Nanobody recognition of a DUF3081 domain-containing protein

A phenylalanine carried on a loop is the landmark of this site, which also takes in a helical face and neighbouring strands. The target is a DUF3081 domain-containing protein from Gammaproteobacteria, possibly one domain of it, and the binder is a nanobody of 122 residues. All structures here are computational predictions, and all outcomes come from scoring their interfaces.

Target sequence: MEHKVDIQMVLSAFQKIRDNGQQTEEGFELQGVEAISSMDGYSIVMKDGHATLYLNFHNTFQFDSDTQDHAEALLHQIEEIDRNF

Starting nanobody: QVQLVESGGGSVQAGGSLRLSCAASGSTSNIYLMGWYRQAPGKQRELVAAILTIGVAGYADFVKGRFTISRDNAKNTVYLQMNSLKPEDTAVYYCKAESTSGYSGSETIDYWGQGTQVTVSS

This is the structural model for those sequences.
């Protein structure tokens, strides 16, 4: 139902993608995860080809994905990036 | 456990500028987001601008490039530079900090300052 997300880990991973990733049209990409900062939504966005994680400035997060498995796979890859970089 | 102290408010004429400061003290190591809200008489409190510890900032649409938020992580302080002020910007401006819980990275706590008055006269 609801995913528990370590906000500090997500922010750390976001920074690592920006520091070590390749520039895309909207942000940076590292290890299959694209990180995008959006001024319009008051949020940061992290996504792969199957799921999207939003972190809003009001301490909320949400996944947009077809399945829980896709959301968990994205979160796992974000954690791997934070661990390895 | 976190205290927020705003400063820099006051009265100015339309077109003028003010710079607000918000200093956080206490258990500040888990703050990940700080920002500014405002509340005019008879209105609900609304977001003005916020900035993540990683430097990503967001602004409400009514700001239209007139305000800039910045932070000094070493001082746990955020600033709001307000330029081209209009009478409709008159409000009490509140600092907010969002912090993760010391027990879980997914649980959060909000802290609010007491507010500082900004008055813009035509």

Numbering runs sequentially along each chain and follows no antibody scheme. At the outset, the nanobody's CDR1 and CDR2 loops meet the landmark, target F57, along with helix residues I7, Q8, L11 and F14. CDR3 reaches target K4 to Q8 and N59. Every replacement is made in the binder, and each round is compared with the parent sequence, the best design up to that point.

Round 1. L33->V shortens a CDR1 leucine that rests on target F57, while I54->F enlarges a CDR2 isoleucine lying against target L11 and F14. The variant is a far poorer predicted binder and is set aside. It has no reliable docked position. Valine may fall short of F57, or the new ring may crowd the helix, but the two effects cannot be separated.

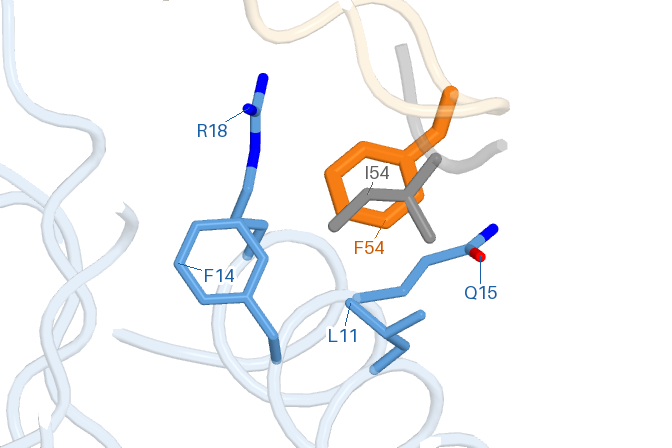
I54->F beside target L11, F14, Q15 and R18, with the old side chain in gray, the new one in orange and target residues in blue. These views use one predicted model apiece and draw its polar contacts as dashes; the text goes by what most predictions agree on, which may be fewer bonds.

Round 2. The replacements are L33->Y, L52->P, Y59->G and G105->S. Binder L33 and L52 both touch target F57, and L52 also meets L11. Binder Y59 hydrogen-bonds to target Y42 through a backbone contact, and G105 pairs its backbone with that of target I7. By the score, the result is greatly inferior. No dependable complex emerges. Proline could distort CDR2, although any of these changes might contribute.

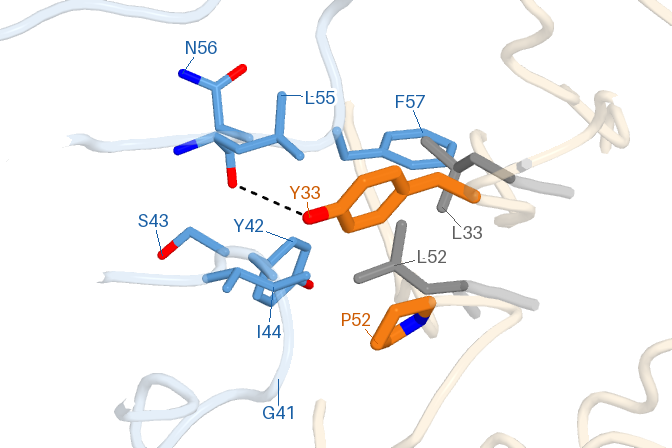
L33->Y and L52->P near target Y42, I44, L55 and F57.

Round 3. L33->T puts a small polar group in place of the leucine on target F57, and E98->R reverses the charge of a CDR3 residue lying against target N59. This gives a poorer predicted binder, so the parent sequence stands. Binder T33 hydrogen-bonds to N59, and R98 bonds to the backbone of target H58 and N59. However, position 33 leaves F57, and binder L52 loses both L11 and F57. The new polar bonds apparently do not repay the lost hydrophobic contact.

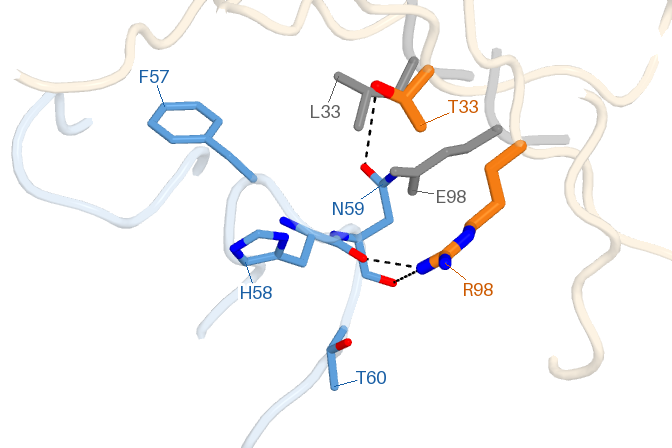
E98->R and L33->T with target F57, H58, N59 and T60.

Round 4. Y32->F, L33->N, G58->H and G102->A are made together. Binder Y32 lies on target I7 and L11, L33 lies on F57, G58 only grazes M39, Y42 and F57, and G102 has no lasting contact. The combination is a better predicted binder and becomes the parent sequence. The nanobody shifts on the target, and its H58 now rests on F57, which binder L33 and L52 formerly covered. F32 adds target N59 to its contacts, and binder E98 gains a hydrogen bond to that residue, while the backbone bonds to target Y42 disappear. N33 only brushes N59, and A102 remains unengaged. The histidine ring is a plausible partner for F57, but the credit belongs to the whole set.

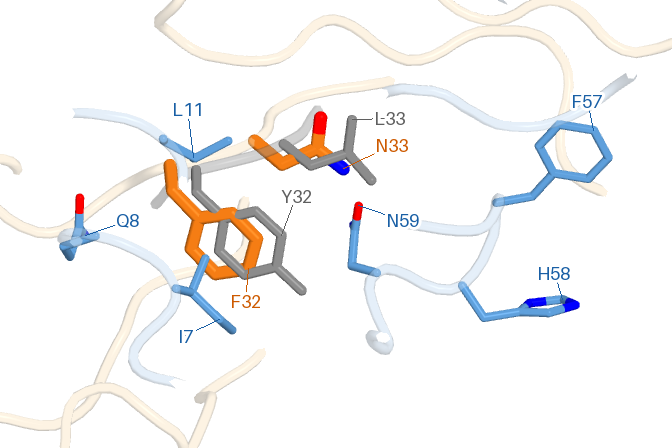
Y32->F and L33->N with target I7, L11, F57 and N59.

Round 5. I54->V and V56->S both alter CDR2. Binder I54 sits against target L11 and F14 and has a backbone hydrogen bond with R18, while V56 lies on strand residues S37, S43 and I44. The score rates the pair as much inferior. V54 keeps the same partners, but S56 exchanges its nonpolar contacts for hydrogen bonds to target S38 and the backbone of S43. This surface probably needs hydrophobic bulk, though the loss could come from either position.

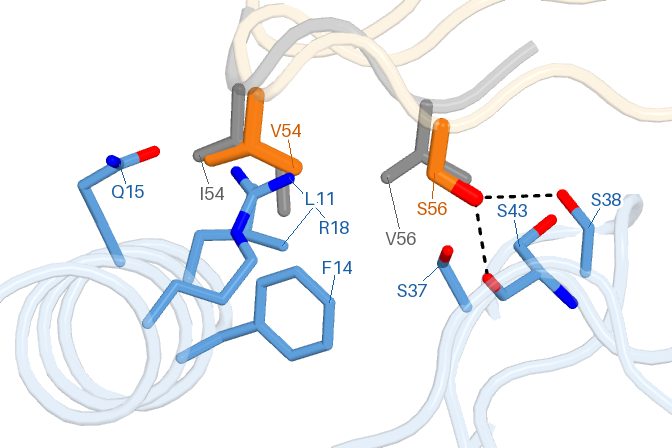
I54->V and V56->S among target L11, F14, R18, S37, S38 and S43.

Round 6. I54->A trims the side chain on target L11 and F14 to a methyl group, and G105->Y adds a large ring where the binder's backbone pairs with target I7. A far poorer predicted binder results. The model cannot place it with confidence. An unfilled space beside the helix would fit round 5, but the tyrosine may also disturb CDR3.

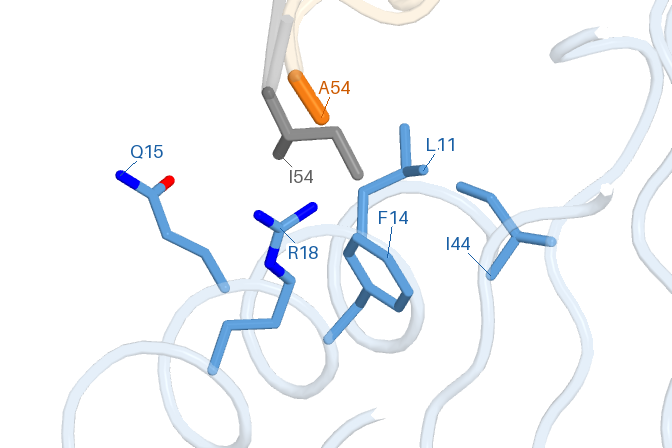
I54->A facing target L11, F14, R18 and I44.

Round 7. G105->R and S106->N change adjacent CDR3 residues, the first backbone-bonded to target I7 and the second lying against K4. This variant is superior by the score, and both replacements are carried forward. Binder R105 lies along target D6 and Q8 and forms a salt bridge with D6, while N106 stays on K4. The backbone bond to I7 is gone, as is binder T100's contact with I7. Charge pairing is the likeliest source of the gain, although the asparagine may share in it.

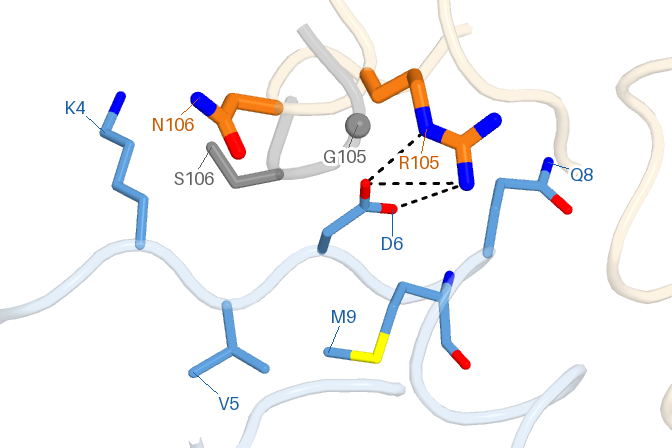
G105->R and S106->N beside target K4, V5, D6 and Q8.

Round 8. H58->R replaces the binder's ring on target F57, and N106->I makes the residue against target K4 hydrophobic. The outcome is a poorer predicted binder, and neither is kept. Both new side chains retain the old partners, so the contacts offer no clear explanation. A flexible arginine may fit F57 less snugly, or isoleucine may be ill suited to a charged neighbour.

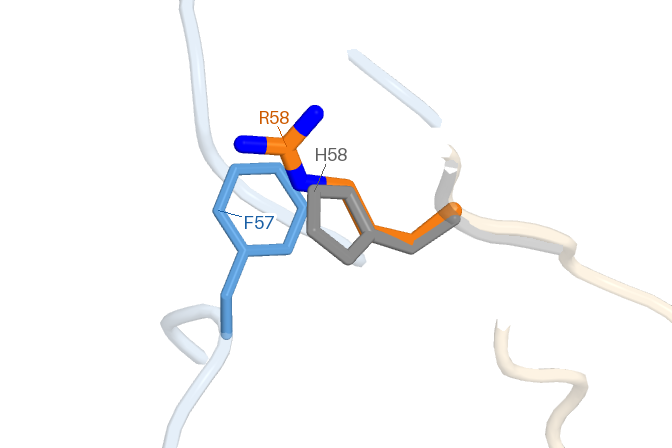
H58->R against target F57.

Round 9. This round combines F32->Y, T53->S, R105->Y and N106->T. In the parent sequence, F32 touches target I7 and N59, T53 skims L11, R105 lies on D6 and Q8 with its salt bridge, and N106 meets K4. The set proves inferior by the score. Positions 32, 53 and 106 keep their partners. Binder Y105 rests on target V5 and D6 but has no positive charge to offer, which makes the missing salt bridge the leading suspect.

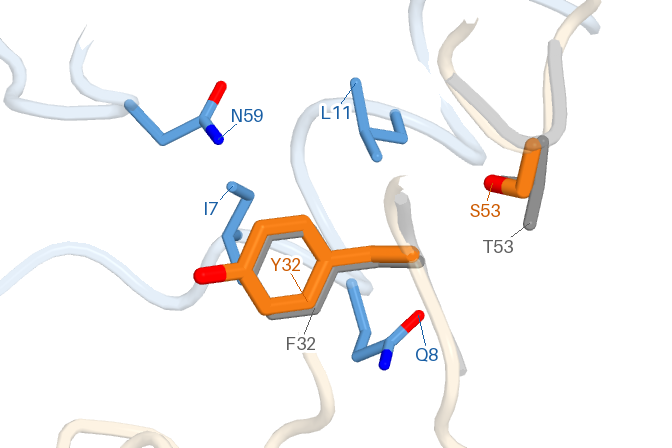
F32->Y and T53->S near target I7, Q8, L11 and N59.

Round 10. H58->Y alone puts a larger ring at the binder position touching target F57. The variant is a poorer predicted binder than the parent sequence. Tyrosine still contacts F57, and binder A57 even gains a backbone hydrogen bond with target S38, so the contacts do not account for the decline. Together with round 8, this suggests that the compact histidine fits here better than a longer side chain.

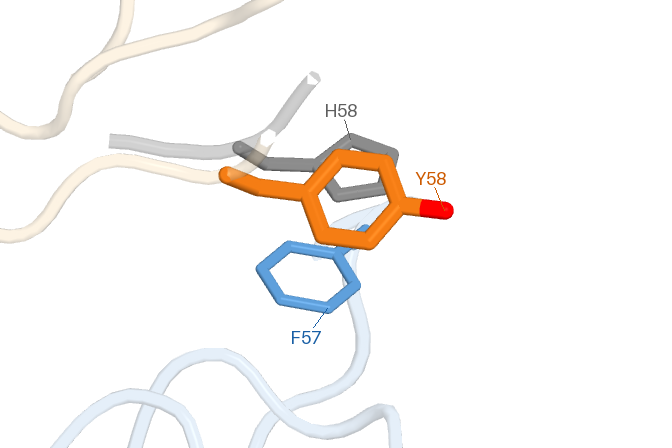
H58->Y against target F57.

Round 11. F32->Y, now by itself, returns a hydroxyl to the CDR1 ring that touches target I7 and N59. The score is essentially unchanged, and the parent sequence keeps F32. Tyrosine meets the same residues, so the ring seems to do the work. This replacement is therefore unlikely to explain the loss in round 9.

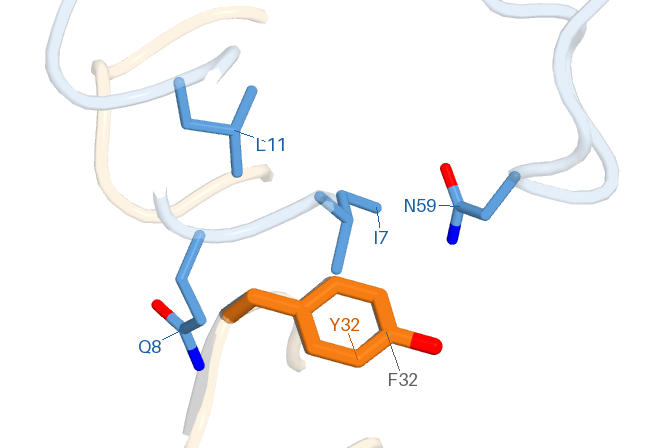
F32->Y with target I7, Q8, L11 and N59.

Round 12. N33->I, H58->R, E98->L and R105->Y arrive together. Binder N33 is at the fringe of target N59, H58 rests on F57, E98 hydrogen-bonds to N59, and R105 pairs with D6. The design is far inferior by the score. Its position on the target is uncertain. It removes the polar groups facing N59 as well as the charge facing D6, and those combined losses may be more than the interface can bear.

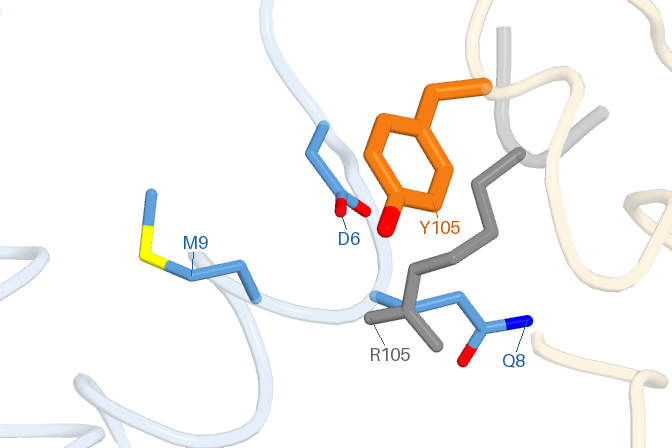
R105->Y, overlaid on the parent's pose, near target D6, Q8 and M9.

Round 13. N30->G removes the side chain of a CDR1 residue that has a backbone hydrogen bond with target Q8. As a predicted binder, the variant is about level with the parent sequence, which retains N30. The bond survives with glycine, implying that the asparagine side chain contributes little.

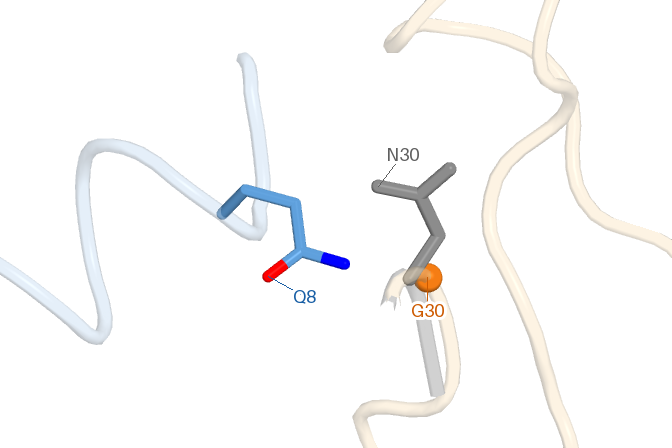
N30->G next to target Q8.

Round 14. F32->Y, L52->A, T100->V and R105->Q are combined. Binder F32 contacts target I7 and N59, L52 covers L11, T100 lies against Q8 and hydrogen-bonds to it, and R105 bridges to D6. Together they make a much poorer predicted binder. No trustworthy binding arrangement is found. Since F32->Y is neutral alone, the cause probably lies among the smaller side chain at 52, the missing hydroxyl at 100 and the missing charge at 105.

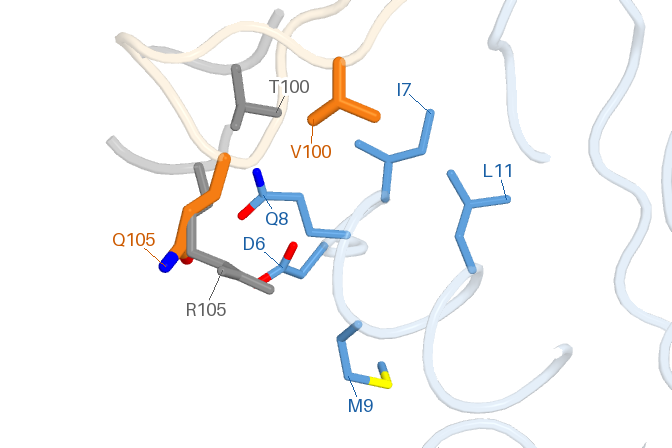
R105->Q and T100->V near target D6, I7, Q8 and L11.

Round 15. N33->D turns an amide into a carboxylate at a binder position that only brushes target N59. The score finds it superior, and it enters the parent sequence. D33 now hydrogen-bonds to N59. With almost the same shape as asparagine but a negative charge, aspartate is a stronger acceptor, which probably explains the gain. The threonine of round 3 also bonds to N59, but alongside E98->R and lost hydrophobic contacts, so such a bond is evidently no guarantee.

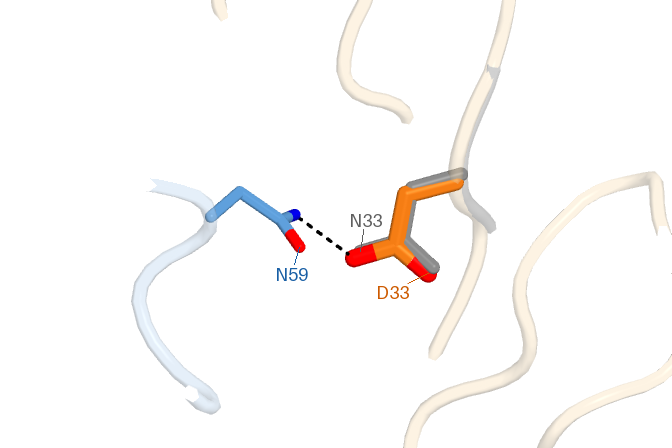
N33->D facing target N59.

Round 16. R105->G takes away the binder side chain that lies along target D6 and Q8 and forms the salt bridge. The reversion is a poorer predicted binder and is not adopted. Glycine makes only faint contact with D6 and I7. This single replacement isolates the arginine's contribution and supports the reading of rounds 7 and 9, in which charge pairing with D6 matters.

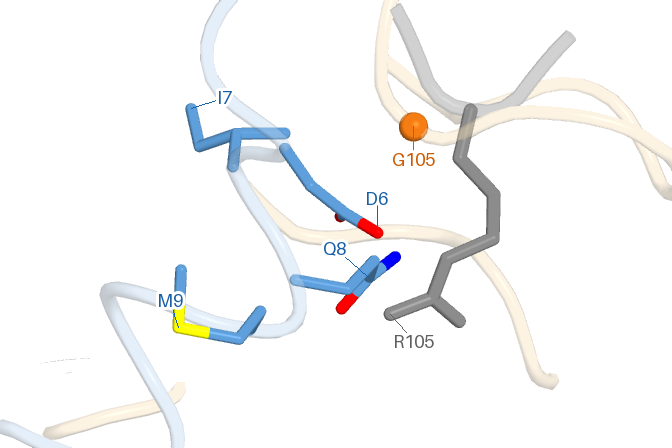
R105->G beside target D6, I7, Q8 and M9.

Round 17. N106->G removes a binder side chain that, in the current parent sequence, only lightly touches target K4, V5 and D6. By the score it is inferior by a wide margin, and N106 stays. The complex no longer has a well-defined geometry. Such faint contacts do not explain so large a loss. Glycine may instead loosen CDR3 and unsettle the neighbouring R105.

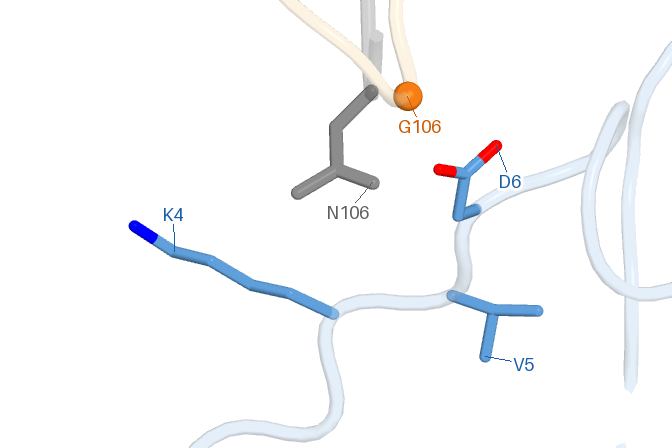
N106->G near target K4, V5 and D6.

The best design overall is that of round 15, a far better predicted binder than the starting nanobody, with a confidently modelled interface. Relative to the start it carries Y32->F, L33->D, G58->H, G102->A, G105->R and S106->N.

Final nanobody: QVQLVESGGGSVQAGGSLRLSCAASGSTSNIFDMGWYRQAPGKQRELVAAILTIGVAHYADFVKGRFTISRDNAKNTVYLQMNSLKPEDTAVYYCKAESTSAYSRNETIDYWGQGTQVTVSS

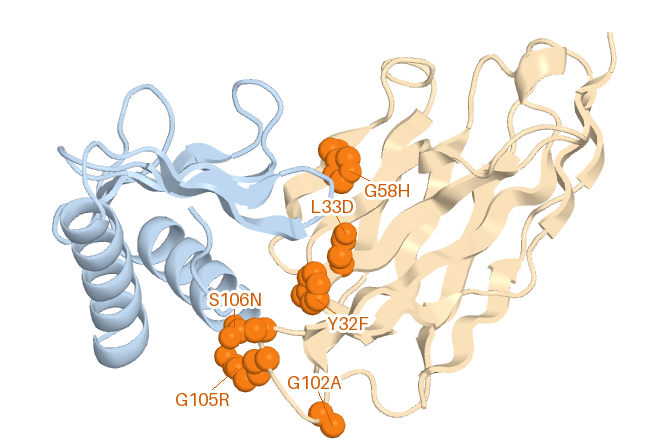
The final complex, with the target in pale blue, the binder in pale orange and side chains that differ from the start as orange spheres.

The predictions favor a hydrophobic centre flanked by matched polar groups. Binder L52 and I54 cover target L11, with I54 also reaching F14, and V56 lies on the nearby strands. Aliphatic side chains of these sizes are the safest choice, although none is tested alone. Position 32 accepts either phenylalanine or tyrosine against target I7 and N59. For target F57, histidine at binder 58 is preferred to tyrosine and possibly to arginine.

Around this centre, the modelled interface favors acidic acceptors, binder D33 and E98, for target N59, and arginine at 105 for target D6. These preferences are best supported at 33 and 105, where single replacements isolate them. Target Q8 is met by the hydroxyl of binder T100 and by a backbone bond at position 30, where the side chain seems dispensable. The predictions weigh against shrinking the CDR2 hydrophobic residues, trading their contacts for extra hydrogen bonds, removing the positive charge at 105, or placing glycine at 106.